The site on this Cupin type-1 domain-containing protein, from an Acidobacteriota bacterium, poses a problem of mixed chemistry. It offers an exposed strand, hydrophobic side chains, polar amides and charges of both signs close together. A binder has to cover the greasy parts while leaving the polar groups with partners or access to water.

Target sequence: MITAIVLSIPSLAQDVAKVVYVSAKQMDIDLHKLALNNIGESEINLIERTPEHTAILLRRTLPGKAEVHEHQADVWYVIDGGCDFVTGGSVIHGAPSGPGEIRGASIAGGDEHHIAKGDFIRVPAGVPHWVKKIEGKEIVYIVVKYAEK

Starting sequence of the 86-residue minibinder: MEVIEFDAREDEGNVRRFLKEARRVAKNAHVVDLILRLEKEGGRLIQVYTLWYLDPEGEPRAVVVRIPESGDPEDIKEINDFFRSV

Structure prediction before any mutation:
Amino acid sequence: MITAIVLSIPSLAQDVAKVVYVSAKQMDIDLHKLALNNIGESEINLIERTPEHTAILLRRTLPGKAEVHEHQADVWYVIDGGCDFVTGGSVIHGAPSGPGEIRGASIAGGDEHHIAKGDFIRVPAGVPHWVKKIEGKEIVYIVVKYAEK
Amino acid sequence: MEVIEFDAREDEGNVRRFLKEARRVAKNAHVVDLILRLEKEGGRLIQVYTLWYLDPEGEPRAVVVRIPESGDPEDIKEINDFFRSV
């Protein structure tokens, strides 16, 4: 009988690429919890945050700050409500708020979009965006963020 | 970058320590942003309050508190009241 010497090859770890499913009912429960904290912006991750991507359920009841994500693109899908949403232009009184993150008071110039339930918008990495005015009581949306450039 | 973190899961008194530090920051520094995130850790929701500010040299810093979903409602109310006042 021939005994083969097998070098221990690192087995491909069974990388657990897990499917994430969040039912509409569960999202409603999470949105209710977000509404208990009335601070103008609240959010919960739908998928675990990694350097490559995340997905977030977001609720806003007040105008936001102008934001720039230097290394991430944003894809927005509006679940309910709406807002006046500005993209591009120049951030007024911008300041860093974390690695690769800028926040500011407003945007001068740029393109204004009226986004509402069912709408989709993609903001490339490095492009400013700003929730300038909430239509009605709130806007609820999913944002997928992913590394770009 | 310096982040000062408090974890109320380790010690409920950490909400008080967070509030003390956050109030000191709001009196003495330029507050950039106030954020609530609900994060999932091991299937449980954690309330994460972050105050972003600029130090005297203009560098971003943060004060953070993590609170279990079952955290004391009076603590949550006090944090929300503080955040609204800033």

All structures and outcomes here are computed predictions, with no experimental check. Each variant is compared with the reference, meaning the best design so far. Residues belong to the binder unless marked as the target's.

At the start, the binder's second strand lies along the target strand around target E43. Its third strand and second helix face target K33, N37 and I39, while its third and fourth strands reach target P96 and S97.

## Variant 1

What happens with D33→Q in the second strand and Q47→F in the third?

Result: A large predicted gain. Q33 replaces a salt bridge to target R103 with a hydrogen bond. F47 rests against target N37, which glutamine only grazed, and L36 and L38 add contacts with target L34 and D30, respectively. The ring may fill the interface better, though neither substitution is tested alone. This becomes the reference.

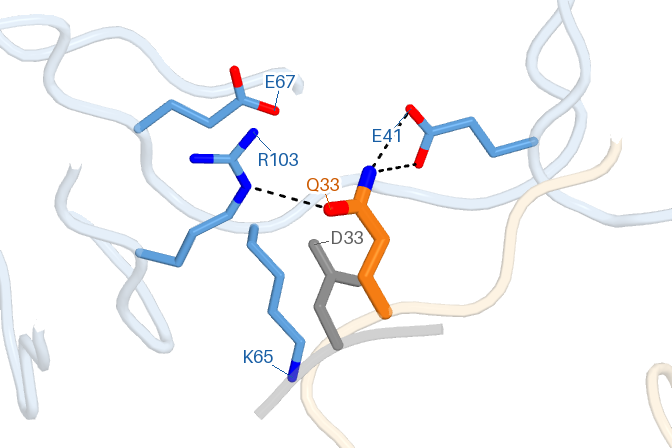
D33→Q near target E41, K65, E67 and R103, with the old side chain gray, the new one orange and target residues blue. Dashes in these pictures mark polar contacts in a single prediction; the text follows the consensus of the predictions, so the two can differ.

## Variant 2

What do G13→A and K27→R in the first helix do, together with G71→A in a loop?

Result: Predicted binding is about the same. None of these positions keeps a steady contact with the target before or after, which probably explains the indifference. The reference stays.

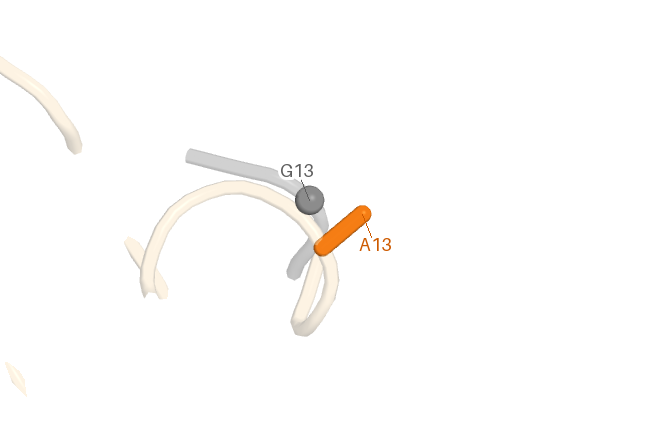
G13→A, with no target residue close enough to draw.

## Variant 3

How does the binder respond to L36→R in the second strand and L54→V in the third?

Result: The predicted effect is strongly negative, and no reliable binding arrangement emerges. L36 had nestled among target L34, N37 and I39, whereas L54 only brushed target A95 and P96. Placing a charge in that largely hydrophobic niche is the likelier cause.

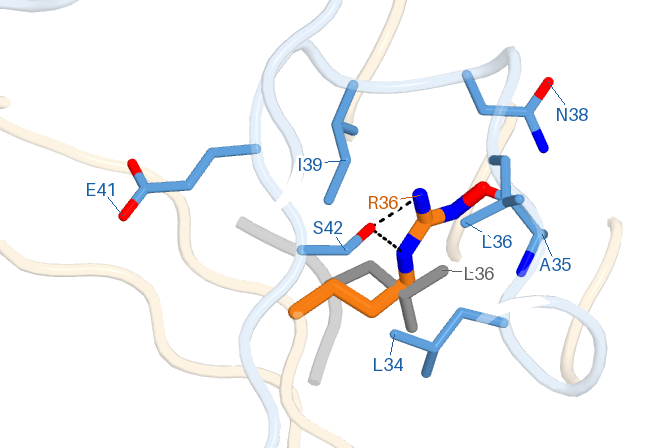
L36→R beside target L34, I39, E41 and S42.

## Variant 4

What follows from L54→P in the third strand, with E74→R and E78→A in the second helix?

Result: This variant is predicted to bind better. P54 just reaches target P96, positions 74 and 78 still make no lasting contact, and Q33 now leans against target R103. These small contact changes do not explain the gain. All three substitutions enter the reference.

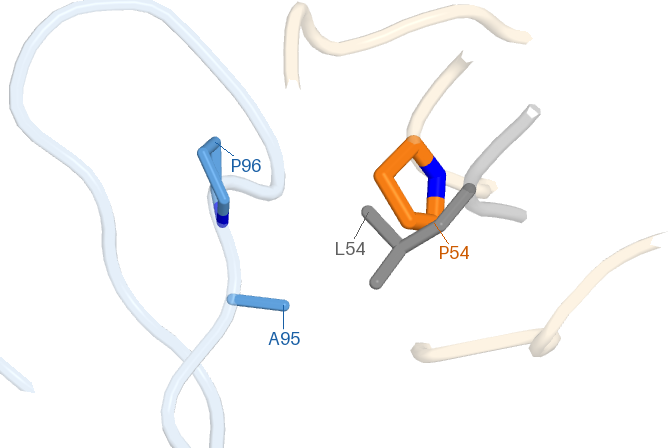
L54→P next to target A95 and P96.

## Variant 5

What comes of L34→V in the second strand, F47→Y in the third and N80→M in the second helix?

Result: A large predicted loss. N80 had hydrogen-bonded to target N37 and touched target I39; methionine keeps only a nonpolar contact with target N37. Positions 34 and 47 stay at the fringe of the target. Losing the amide partner may matter, but three changes cloud the attribution.

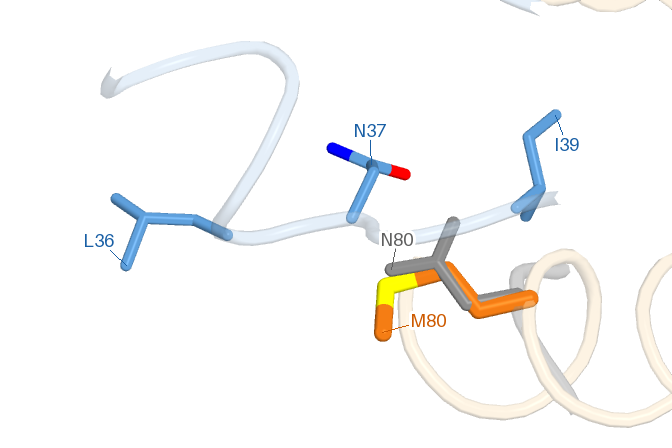
N80→M near target L36, N37 and I39.

## Variant 6

How do P60→H in the fourth strand and E69→W in a loop affect binding?

Result: The variant is predicted to bind much worse, and the binder shifts position. W69 meets target L36, giving up the salt bridge to target K33. H60 trades proline's contact with target G98 for a faint one with target R103. Either the lost charge pair or the added bulk could be responsible.

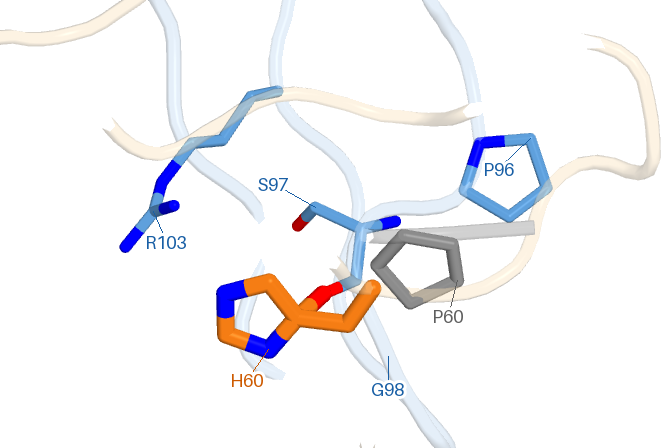
P60→H among target P96, S97, G98 and R103.

## Variant 7

What if L34→D in the second strand accompanies I76→T and N80→L in the second helix?

Result: The predicted effect is sharply negative. The binder moves, L80 cannot supply the hydrogen bond to target N37, and T76 loses a light touch with that same residue. Binder L36 also leaves target N37 and S42. D34 sits near target E41, where like charges may add to the cost.

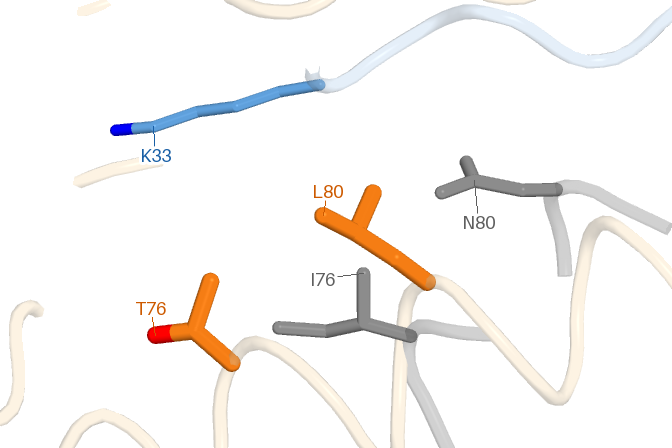
N80→L and I76→T near target K33, with the old binder laid onto the new pose.

## Variant 8

What is the effect of I35→D in the second strand and N80→T in the second helix?

Result: A steep predicted loss. I35 had covered target E41 and E43; aspartate makes little contact and brings negative charge to an acidic surface. T80 still touches target N37 and I39 but lacks the hydrogen bond. Both changes are plausible contributors.

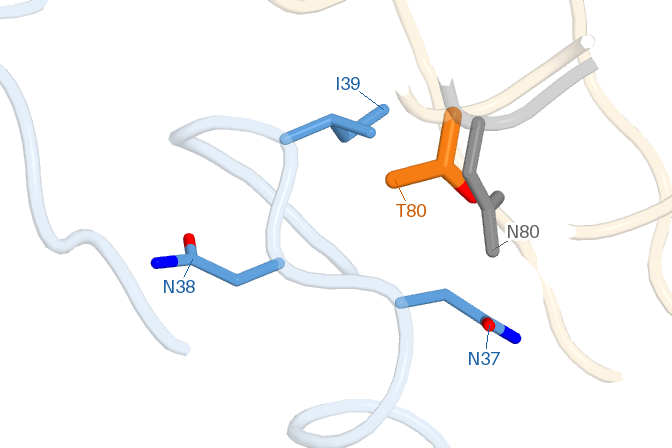
N80→T beside target N37, N38 and I39.

## Variant 9

How does L38→Q in the second strand fare with G58→Y and P60→K in the fourth?

Result: It is predicted to bind far worse, with no dependable pose. L38 had fitted against target D30 and I44 while its backbone bonded to target E43, and a polar amide may suit that spot poorly. Larger residues at 58 and 60 could also crowd target P96 and G98.

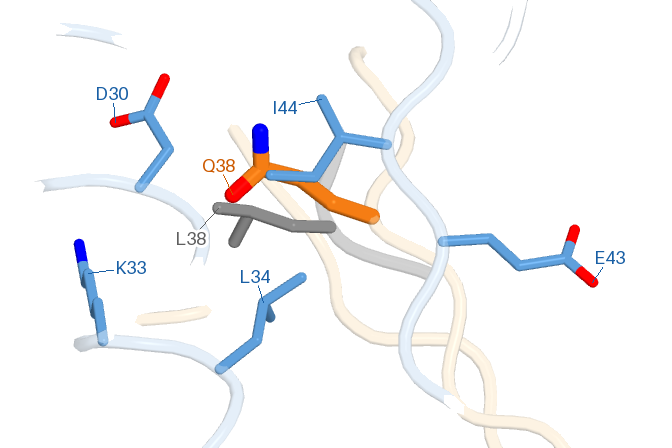
L38→Q amid target D30, K33, L34, E43 and I44.

## Variant 10

What do the loop substitutions M1→Q and E69→S do alongside F47→Q in the third strand?

Result: A large predicted loss, leaving the complex without a well-defined arrangement. M1 had touched target P99. The other two substitutions remove the salt bridge to target K33 and the ring beside it, so weaker support around this lysine is a reasonable inference.

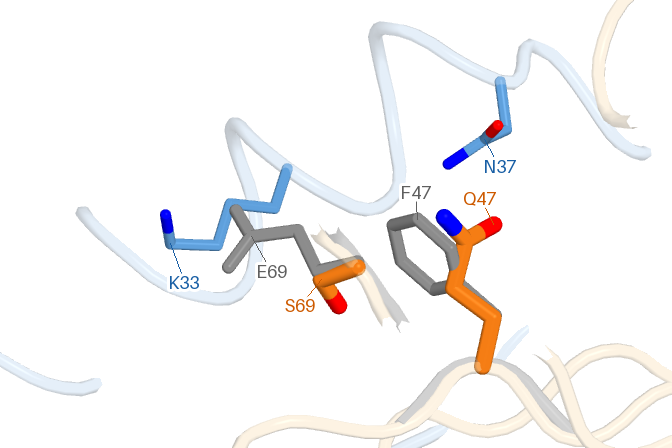
F47→Q and E69→S near target K33 and N37, with the variant laid onto the reference pose.

## Variant 11

What results from L38→E in the second strand, E69→K in a loop and F83→L in the second helix?

Result: The predicted effect is heavily negative, and the binder cannot be placed with confidence. In the reference pose, E38 would face target D30 and K69 would face target K33, both like-charge pairings. L83 would also offer target I39 less surface than phenylalanine does.

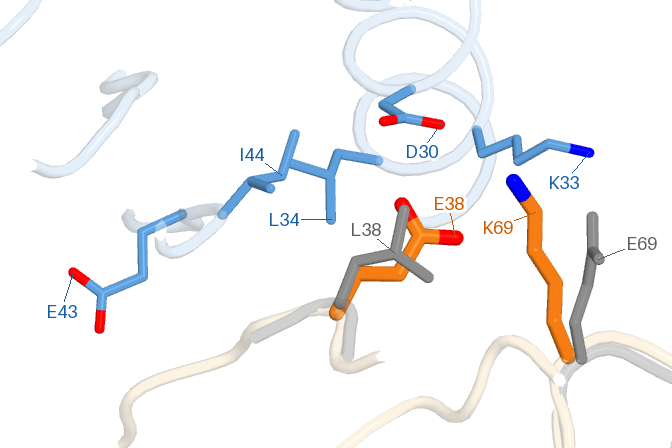
L38→E and E69→K near target D30, K33 and I44, with the variant laid onto the reference pose.

## Variant 12

What happens when L36→F, P54→L and P60→E alter the second, third and fourth strands?

Result: The design is predicted to bind much worse. F36 keeps its hydrophobic neighbours, but its backbone hydrogen bonds move from target E41 and E43 to target S42 and I44. This suggests that the larger ring pushes the strand pairing out of register. L54 loses touch with the target, and E60 only skims target S97 and G98.

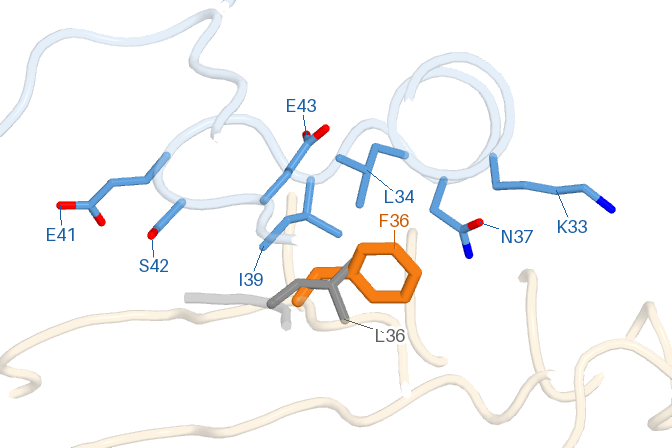
L36→F near target L34, N37, I39 and S42.

## Variant 13

How do R37→F in the second strand, F47→L in the third and F83→L in the second helix act together?

Result: A large predicted loss, with no trustworthy pose. F37 cannot replace arginine's salt bridge to target E43, and the leucines remove rings beside target K33 and I39. Their separate costs are unknown.

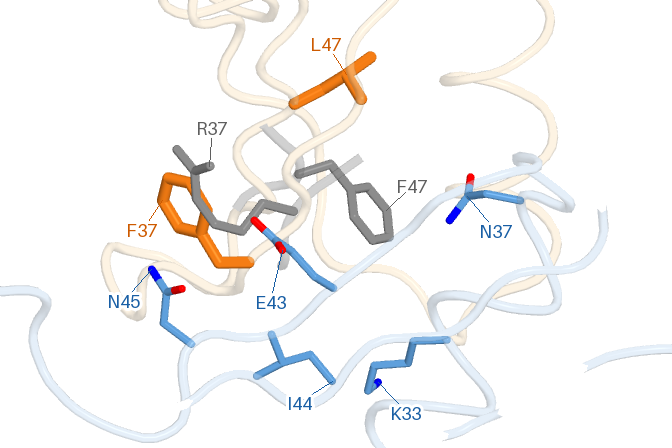
R37→F and F47→L near target K33, N37 and E43, with the variant laid onto the reference pose.

## Variant 14

What follows from L36→E and R37→N in the second strand, plus F47→N in the third?

Result: Predicted binding is far worse, and again no clear pose forms. Glutamate would put a charge between target L34 and I39, echoing the earlier arginine. The asparagines remove the charge pair with target E43 and the ring at 47.

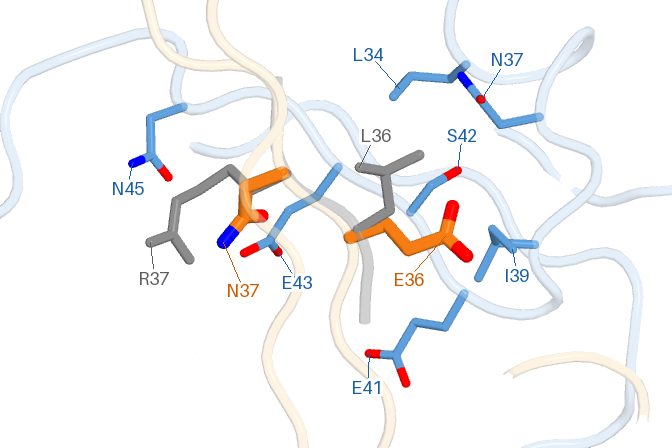
L36→E and R37→N near target L34, I39 and E43, with the variant laid onto the reference pose.

## Variant 15

What comes of H30→Q in a loop, I35→K in the second strand and W52→I in the third?

Result: The predicted effect is positive. Q30 hydrogen-bonds to the backbone of target H93, and I52 settles against target S97, which tryptophan only brushed. K35 keeps contact with target E41 and forms a salt bridge to target E43, despite the like charge of nearby target R49. Any of these could contribute, and all three join the reference.

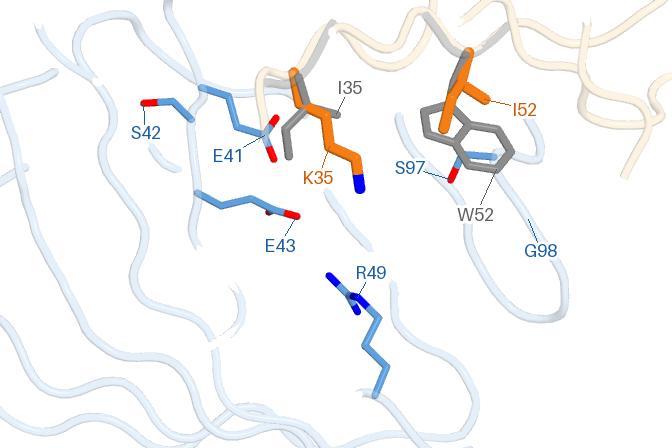
I35→K and W52→I near target E41, E43, R49 and S97.

## Variant 16

What is the effect of V31→L in a loop, F47→L in the third strand and N80→H in the second helix?

Result: A large predicted loss. L47 loses contact with target K33, and H80 stays near target N37 and I39 without asparagine's hydrogen bonds to target N37 and N38. L31, like valine, only grazes target K65. The bonds from Q30 to target H93 and K35 to target E43 also vanish, and a new salt bridge from K40 to target D30 apparently fails to compensate.

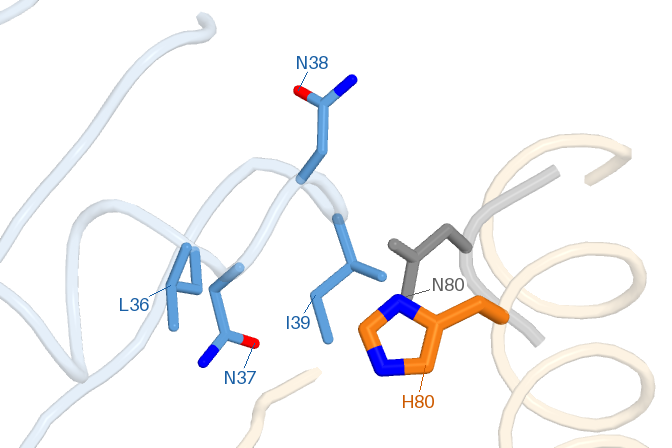
N80→H beside target L36, N37, N38 and I39.

## What the target wants

The best design is variant 15, which also carries the substitutions of variants 1 and 4. It is predicted to bind far better than the start, with a confidently modelled interface.

Final sequence: MEVIEFDAREDEGNVRRFLKEARRVAKNAQVVQLKLRLEKEGGRLIFVYTLIYPDPEGEPRAVVVRIPESGDPRDIKAINDFFRSV

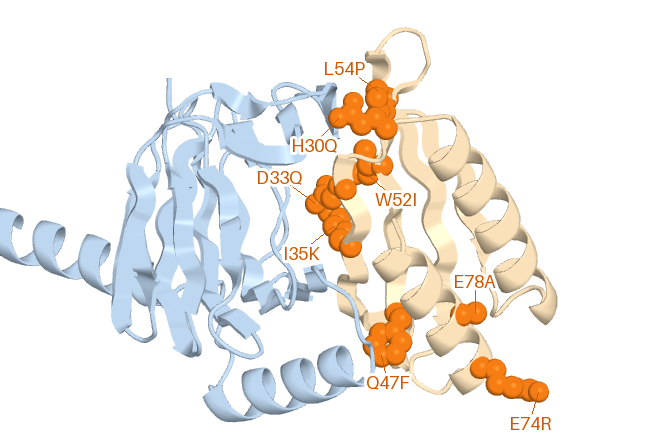
The final complex, with the target pale blue, the binder pale orange and side chains that differ from the start as orange spheres.

The predictions favor a second strand paired with the backbone of target E41 and E43. Leucines at 36 and 38 cover target L34, I39 and I44, while positive side chains at 35 and 37 meet target E43. Around this core, they favor phenylalanine at 47 and glutamate at 69 for target K33, asparagine at 80 to hydrogen-bond with target N37 and N38, and phenylalanine at 83 against target I39. At the edges, Q30 and Q33 supply hydrogen bonds, and compact I52 and P60 lie against target P96 to G98.

The predictions argue against charge or extra bulk at 36, polar residues at 38, an acid at 35, and replacing R37, F47, P60, E69, N80 or F83. Every variant changes several residues, so these preferences are inferences, firmest where different replacements repeatedly accompany a predicted loss.